# Reading an antibody interface with a HicB antitoxin

The target is a type II toxin-antitoxin system HicB family antitoxin from Runella.

Target sequence: MKAYPYLYRWAETYGKVEFGKLEDAEGTVRCIDETGTVFESPKKVKDLDAALKMAEEAIYEWFEVNDPDELDD

Starting antibody Fv, numbered sequentially along each chain: VH: QVQLQQWGAGLLKPSETLSLTCAVYGGRFSSYNWSWIRQPPGKGLEWIGEIDHEGIANYNPSLKSRVTMSVDTSKNQFSLKVSSVTAADTAVYFCARTGIFLYITSVWGKGTTVTVSS VL: QSVLTQPPSASGTPGQRVSISCSGSSSLIGSNYVWWYQQLPGTAPKLLIFNNNRRPSGVPDRFSGSKSGTSASLAISGLRSEDEADYYCAAYDIYLALQVFGTGTKVTVL

Predicted starting complex, target first:
Amino acid sequence: MKAYPYLYRWAETYGKVEFGKLEDAEGTVRCIDETGTVFESPKKVKDLDAALKMAEEAIYEWFEVNDPDELDD
Amino acid sequence: QVQLQQWGAGLLKPSETLSLTCAVYGGRFSSYNWSWIRQPPGKGLEWIGEIDHEGIANYNPSLKSRVTMSVDTSKNQFSLKVSSVTAADTAVYFCARTGIFLYITSVWGKGTTVTVSS
Amino acid sequence: QSVLTQPPSASGTPGQRVSISCSGSSSLIGSNYVWWYQQLPGTAPKLLIFNNNRRPSGVPDRFSGSKSGTSASLAISGLRSEDEADYYCAAYDIYLALQVFGTGTKVTVL
Repeated sequence: MKAYPYLYRWAETYGKVEFGKLEDAEGTVRCIDETGTVFESPKKVKDLDAALKMAEEAIYEWFEVNDPDELDD
Repeated sequence: QVQLQQWGAGLLKPSETLSLTCAVYGGRFSSYNWSWIRQPPGKGLEWIGEIDHEGIANYNPSLKSRVTMSVDTSKNQFSLKVSSVTAADTAVYFCARTGIFLYITSVWGKGTTVTVSS
Repeated sequence: QSVLTQPPSASGTPGQRVSISCSGSSSLIGSNYVWWYQQLPGTAPKLLIFNNNRRPSGVPDRFSGSKSGTSASLAISGLRSEDEADYYCAAYDIYLALQVFGTGTKVTVL
């Protein structure tokens, strides 16, 4: 089981995930597709894993609008 | 599929309290903010406020003194009260689901027409 | 005091391109994403564009959005009679926790 299944699936199909110390970003995680930045983690986050968890939740919200058939409940 | 059903009294007299409820069907009640938006006849959309599953609410500053929202997580329901209504509160009231992280309001109820008579 | 201003109306004939502007402050539009909603007569609004220029599943590619500075735009290419509706831009001010809807534009198909 993957820790961030929707983020992983999104990165395979729709865009890319940048994480770590990022230039030109306030946070440590950024999700980007052909339309630009989809999500960027906020400046104050406990650690990188917390930022990745926020990205996973944001990408879940993204799938609900953009491709809801990819969501299994 | 998430679906929203809303109900409440549609005809009020001035000074009464408007009370509307919205039920959420389909998953993840705790993962979203729940919103009320209204639209006076012939006019645009006006955001009233939003509430999370813990009962933390944010309100439109222009309405804040008269508005209270609440949530019943055991029933997956959220509610709106508007006190001291006047004719200016006549509108269609919509409940809606708003994302916590991307702020997308993507699921809307069908609306409840509220008329404040004189 | 947050306001998103749209023209009150726009019109075109079938097949034409219609554009709707949405103007706001730098703190509202400049710093935040813009959404667009379509509201057909007698119905609830429907999400048409999110995050400035992204189309939800089921929205035809003749609808497109863009943002530059303090202005956003919705374009409808290949205008059809079913596009006759009210259109609202929207933005969320994350610092104030405040949703703002634009003043609305009635699109008429001639």

Every structure and outcome here is a computed prediction, unconfirmed by experiment.

## CDR-H3 and its light-chain neighbours

Trial 1. Is heavy-chain I100F/F101V/T105I with light-chain N51L predicted to be stronger, weaker or unchanged against the starting design, our first template?

Result: About unchanged, so the template stays. Heavy-chain V101 gives up target M54 but reaches F39 and keeps the backbone hydrogen bond to E61 that position 100 loses. Light-chain L51 packs against target V38, while heavy-chain I105 makes no lasting contact. Gains and losses may cancel.

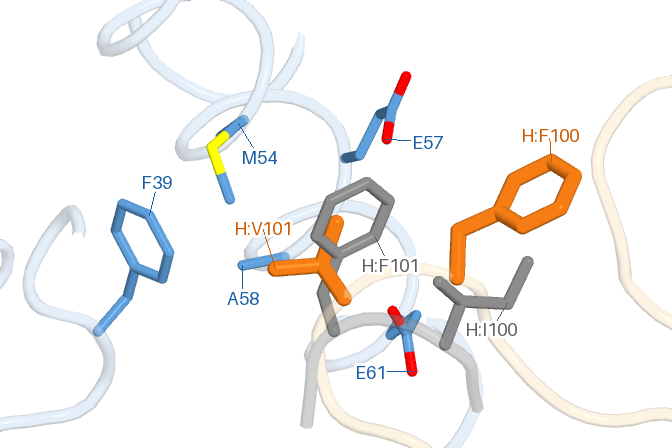
Heavy-chain F101V/I100F near target F39, M54 and E61, with old side chains gray, new ones orange and target residues blue. Each close-up shows one of several predicted models, with close polar atoms joined by dashes; the text counts only contacts that most of the models share.

Trial 2. Does heavy-chain T98V/F101V with light-chain S31G/Q99H give better predicted affinity than the template?

Result: No, poorer. Of the replaced residues, only heavy-chain F101 has steady contacts, with target M54, E57, A58 and E61. The variant cannot be placed reliably, so the cause stays open.

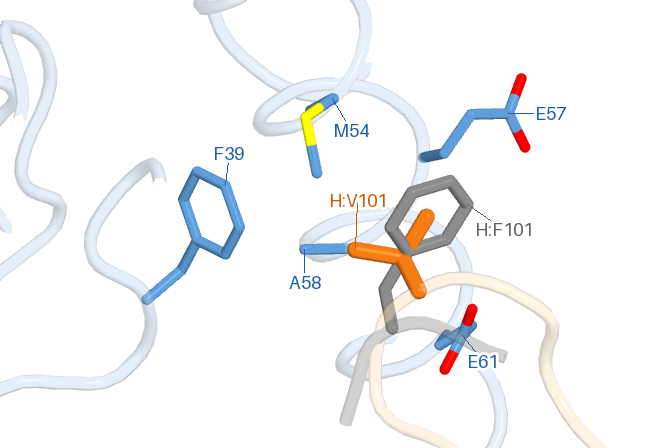
Heavy-chain F101V beside target M54, E57, A58 and E61.

Trial 3. Would you expect heavy-chain L102R with light-chain N51V to bind less or more avidly?

Result: Far less avidly, by prediction. Heavy-chain L102 lies against target F39, A58, E61 and W62, whereas light-chain N51 only grazes V38. A charged arginine probably suits that largely hydrophobic patch poorly, though there is no dependable structure to check.

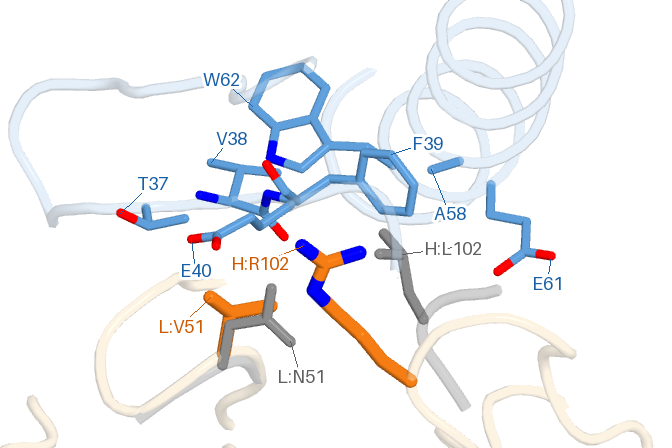
Heavy-chain L102R and light-chain N51V laid onto the template's pose, near target V38, F39 and W62.

## Around target E61 to N66

Trial 4. Would light-chain R55G/P56A hurt the modelled grip?

Result: No, it improves it, and this becomes the template. In CDR-L2, position 55 still skims target N66, and A56 eases away from V65. Elsewhere, light-chain S57 and Y33 gain packing with target P68 and T37 respectively, and heavy-chain L102 with V38. A more flexible loop may let its neighbours settle.

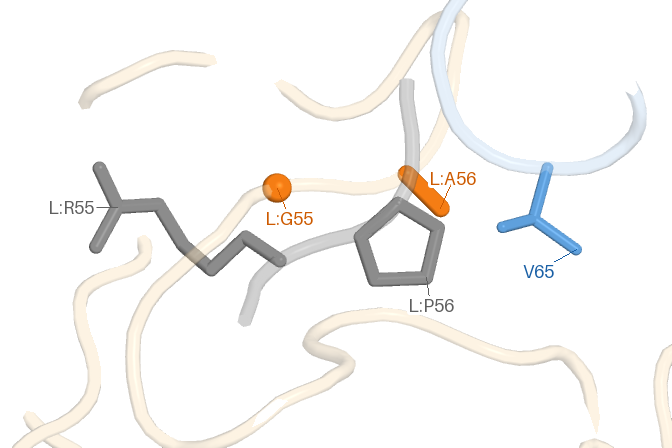
Light-chain R55G/P56A beside target V65.

Trial 5. Is heavy-chain R97K a stronger predicted binder?

Result: Yes, stronger, and it is carried forward. At the base of CDR-H3, lysine preserves arginine's salt bridge to target E64. Heavy-chain R28 and L102 lose packing with target Y60 and F39 respectively, so the contacts do not explain the gain.

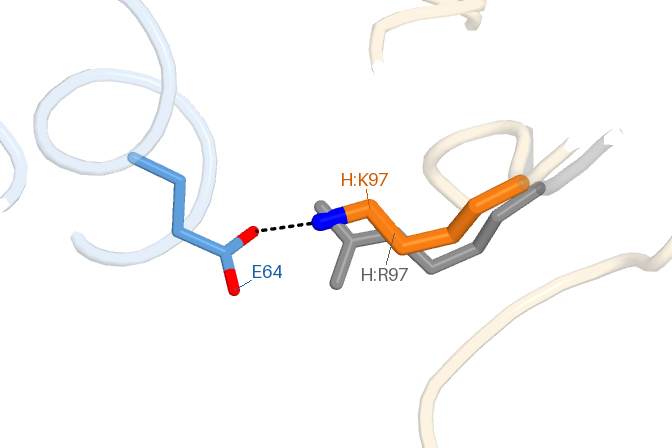
Heavy-chain R97K beside target E64.

Trial 6. Where does the prediction put heavy-chain S31N/F101V: stronger, weaker or unchanged?

Result: Much weaker. In CDR-H1, position 31 shifts from brushing target E61 to brushing E57. Heavy-chain V101 again misses target M54, and neighbouring L102 loses target V38 and W62. Thinner packing may matter, but F101V is tolerated in trial 1, so its companions seem to count.

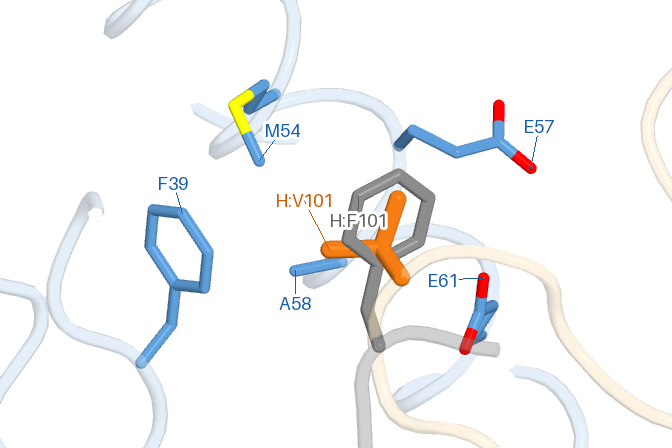
Heavy-chain F101V among target F39, M54, A58 and E61.

Trial 7. Does heavy-chain G99R with light-chain R54F improve computed affinity?

Result: No, it is far poorer. Light-chain R54 forms a salt bridge with target E34 and a hydrogen bond with N66, neither of which a phenyl ring can supply. Arginine may also crowd the space at heavy-chain G99, near target E61. Without a trustworthy pose, both explanations are inferences.

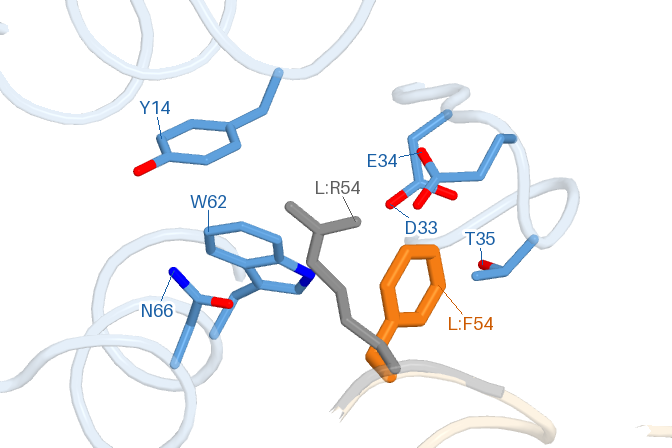
Light-chain R54F laid onto the template's pose, near target E34, W62 and N66.

Trial 8. Can you tell whether light-chain G55N/A56P is predicted to bind less or more avidly?

Result: More avidly, giving a new template. Both positions touch the target only lightly, before and after. However, light-chain R54 gains target Y14, and light-chain S57 moves its backbone hydrogen bond from target V65 to N66 and meets D67. The pair may act by reshaping the loop.

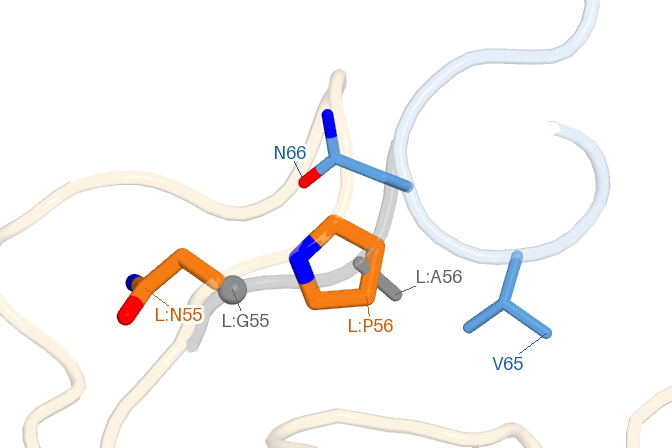
Light-chain G55N/A56P beside target V65 and N66.

## CDR-H1, CDR-L1 and CDR-H3

Trial 9. Would heavy-chain S31L/I100Q loosen the predicted grip?

Result: Yes, greatly. Position 31 loses its faint contact with target E61, and position 100 its backbone hydrogen bond there. The light chain's new links to target Y14 and N66 also go. Trial 1 tolerates losing that E61 bond, so it is unlikely to be the whole explanation.

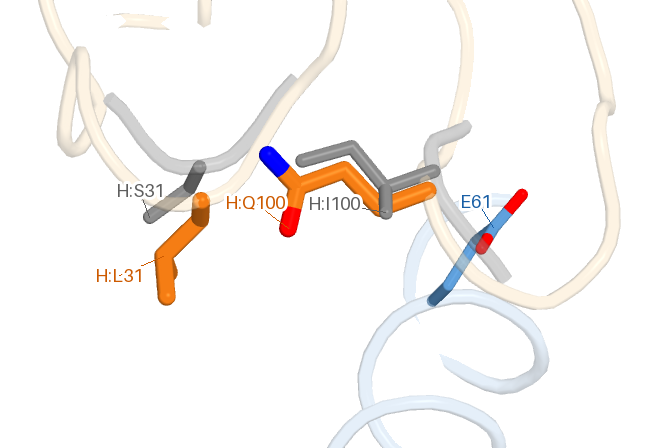
Heavy-chain S31L/I100Q around target E61.

Trial 10. Is heavy-chain Y32H/F101K with light-chain Y33S/N51A modelled as a stronger binder?

Result: No, weaker. Heavy-chain H32 keeps a hydrogen bond to target E64, and K101 adds a salt bridge to E57. Light-chain A51 bonds to target T35 through its backbone, but S33 abandons tyrosine's contacts with T35, T37 and V38. Lost aromatic packing may outweigh the new polar contacts.

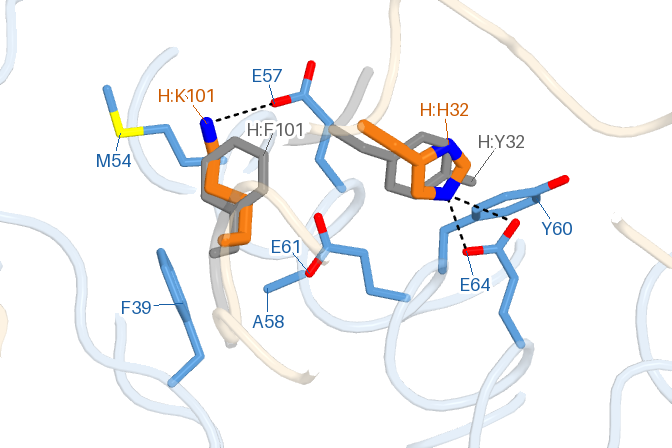
Heavy-chain Y32H/F101K near target E57, E61 and E64.

Trial 11. Which predicted bin fits heavy-chain K97R/I100R/S106D with light-chain Y33F: stronger, weaker or unchanged?

Result: Stronger, and all four substitutions enter the template. Heavy-chain R97 keeps the salt bridge to target E64, R100 keeps the backbone bond to E61, and D106 now rests against V65. Light-chain F33 sheds tyrosine's hydrogen bonds yet still covers target T35, T37 and V38, suggesting the ring matters more than the hydroxyl. Heavy-chain R100 may suit the acidic helix, but no substitution can be credited alone.

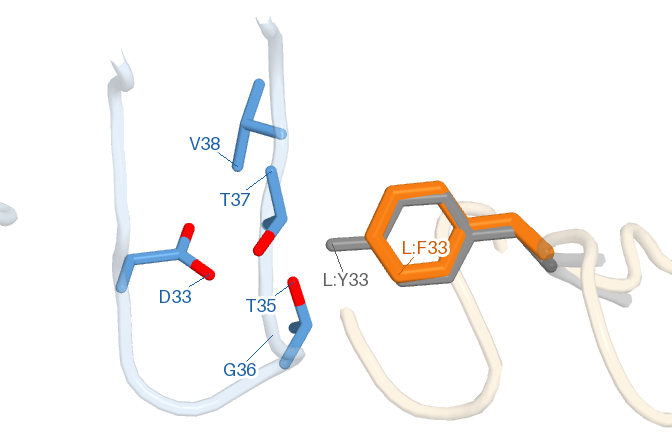
Light-chain Y33F beside target T35, T37 and V38.

Trial 12. Does heavy-chain Y32H/R100Y beat the template's predicted affinity?

Result: No, it is about equal, and the template stays. Position 32 trades packing against target E61 for a hydrogen bond to E64. Heavy-chain Y100 retains the backbone bond to target E61, so a positive charge here appears dispensable.

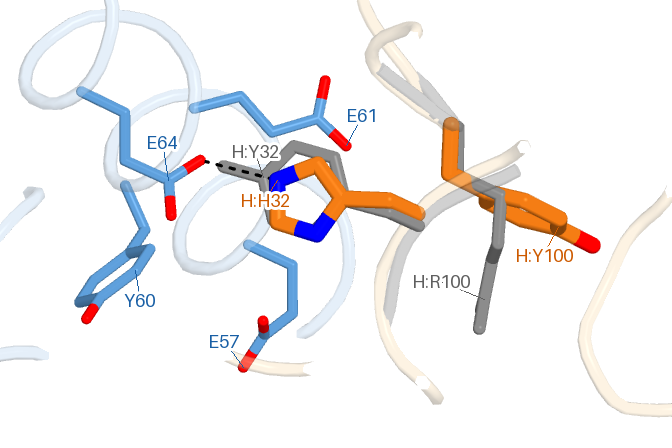
Heavy-chain Y32H/R100Y near target E57, E61 and E64.

## Around target W62

Trial 13. Should we expect heavy-chain R100E with light-chain R54G to bind less or more avidly?

Result: Far less avidly, as computed. Light-chain G54 loses arginine's hold on target Y14, E34, W62 and N66, a plausible cause. Heavy-chain E100 keeps its backbone bond to target E61, though its negative charge may be unwelcome beside that glutamate.

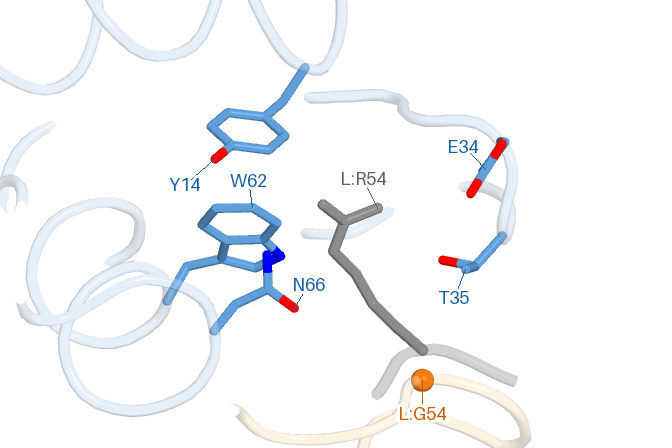
Light-chain R54G among target Y14, E34, W62 and N66.

Trial 14. Would heavy-chain R28I with light-chain R54F hurt the computed grip?

Result: Yes, severely. In CDR-H1, I28 loses arginine's packing with target Y60. Light-chain F54 lies against target D33 and W62 but forfeits Y14 and the polar bonds to E34 and N66. Bulk alone seems a poor replacement for this arginine.

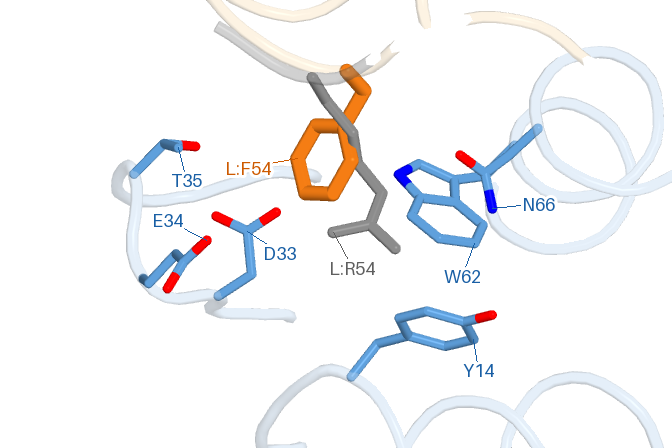
Light-chain R54F near target D33, E34, W62 and N66.

Trial 15. Is heavy-chain L102V with light-chain R54Q predicted to bind more strongly?

Result: No, far more weakly. The shorter heavy-chain V102 keeps target A58 and E61 but no longer reaches V38 or W62. Light-chain Q54 exchanges all of arginine's partners for target T35. Both chains thus give up packing on W62, which may explain the drop.

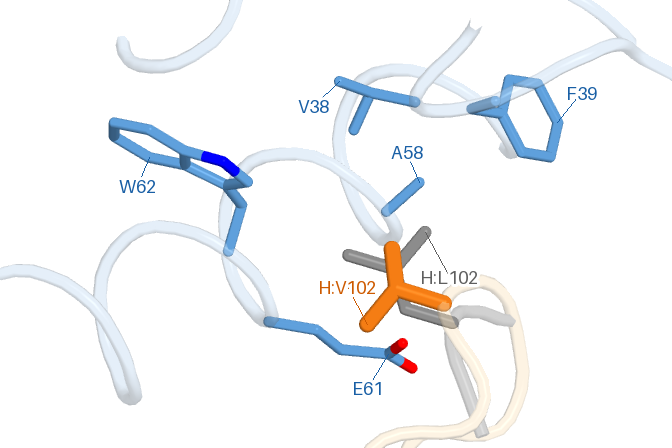
Heavy-chain L102V near target V38, A58, E61 and W62.

Trial 16. How would you sort heavy-chain G99Y/F101M/D106Y with light-chain F50L: predicted stronger, weaker or unchanged?

Result: Much weaker. Heavy-chain Y99 adds contacts with target E61, E64 and V65, while M101 and Y106 keep their predecessors' partners. But light-chain framework residue L50 loses target W62 and N66, and heavy-chain L102 loses V38 and A58. The added contacts apparently cannot repay those losses.

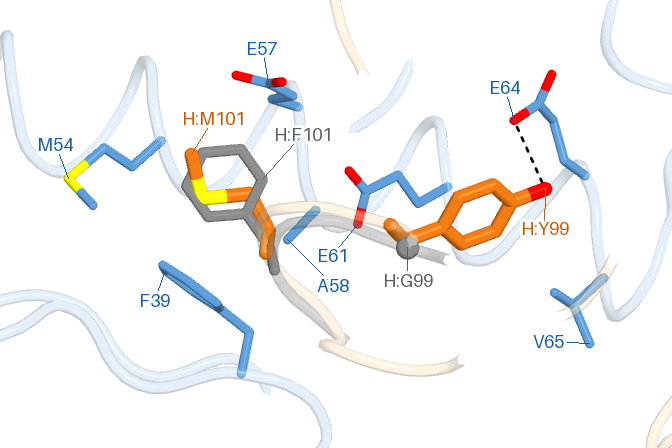
Heavy-chain G99Y/F101M near target M54, E61, E64 and V65.

## The whole interface

The best design comes from trial 11 and is predicted to bind far better than the start, with a confidently modelled interface. It carries heavy-chain I100R/S106D and light-chain Y33F/R55N.

Final sequence: VH: QVQLQQWGAGLLKPSETLSLTCAVYGGRFSSYNWSWIRQPPGKGLEWIGEIDHEGIANYNPSLKSRVTMSVDTSKNQFSLKVSSVTAADTAVYFCARTGRFLYITDVWGKGTTVTVSS VL: QSVLTQPPSASGTPGQRVSISCSGSSSLIGSNFVWWYQQLPGTAPKLLIFNNNRNPSGVPDRFSGSKSGTSASLAISGLRSEDEADYYCAAYDIYLALQVFGTGTKVTVL

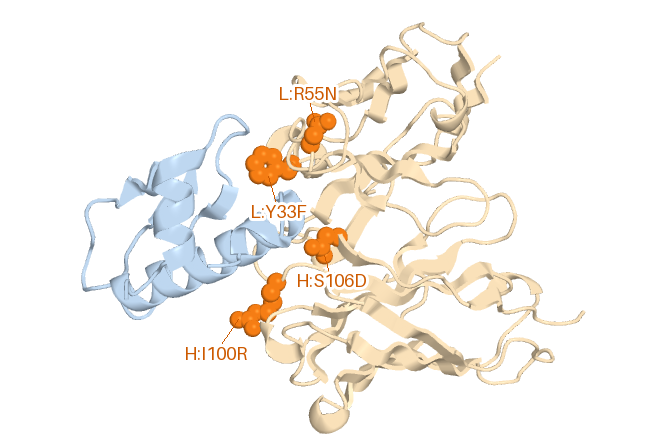
The final complex, with the target pale blue, the binder pale orange and side chains that differ from the start as orange spheres.

What does this target want? The predictions favor large hydrophobic side chains at heavy-chain 101 and 102, here phenylalanine and leucine, covering target V38, F39, M54, A58 and W62 while the loop's backbone bonds to E61. They accept either lysine or arginine at heavy-chain 97 opposite target E64, with lysine ahead in the only direct comparison.

On the light chain, they favor aromatic rings at 33, against target T35, T37 and V38, and at 50, against W62 and V65. Arginine at 54 combines packing with polar bonds to target E34 and N66, and asparagine and proline at 55 and 56 may help position it.

The predictions argue against replacing light-chain R54 or heavy-chain L102, shrinking those light-chain rings, or enlarging heavy-chain S31 or G99. Every such variant fares worse, although each also carries other substitutions.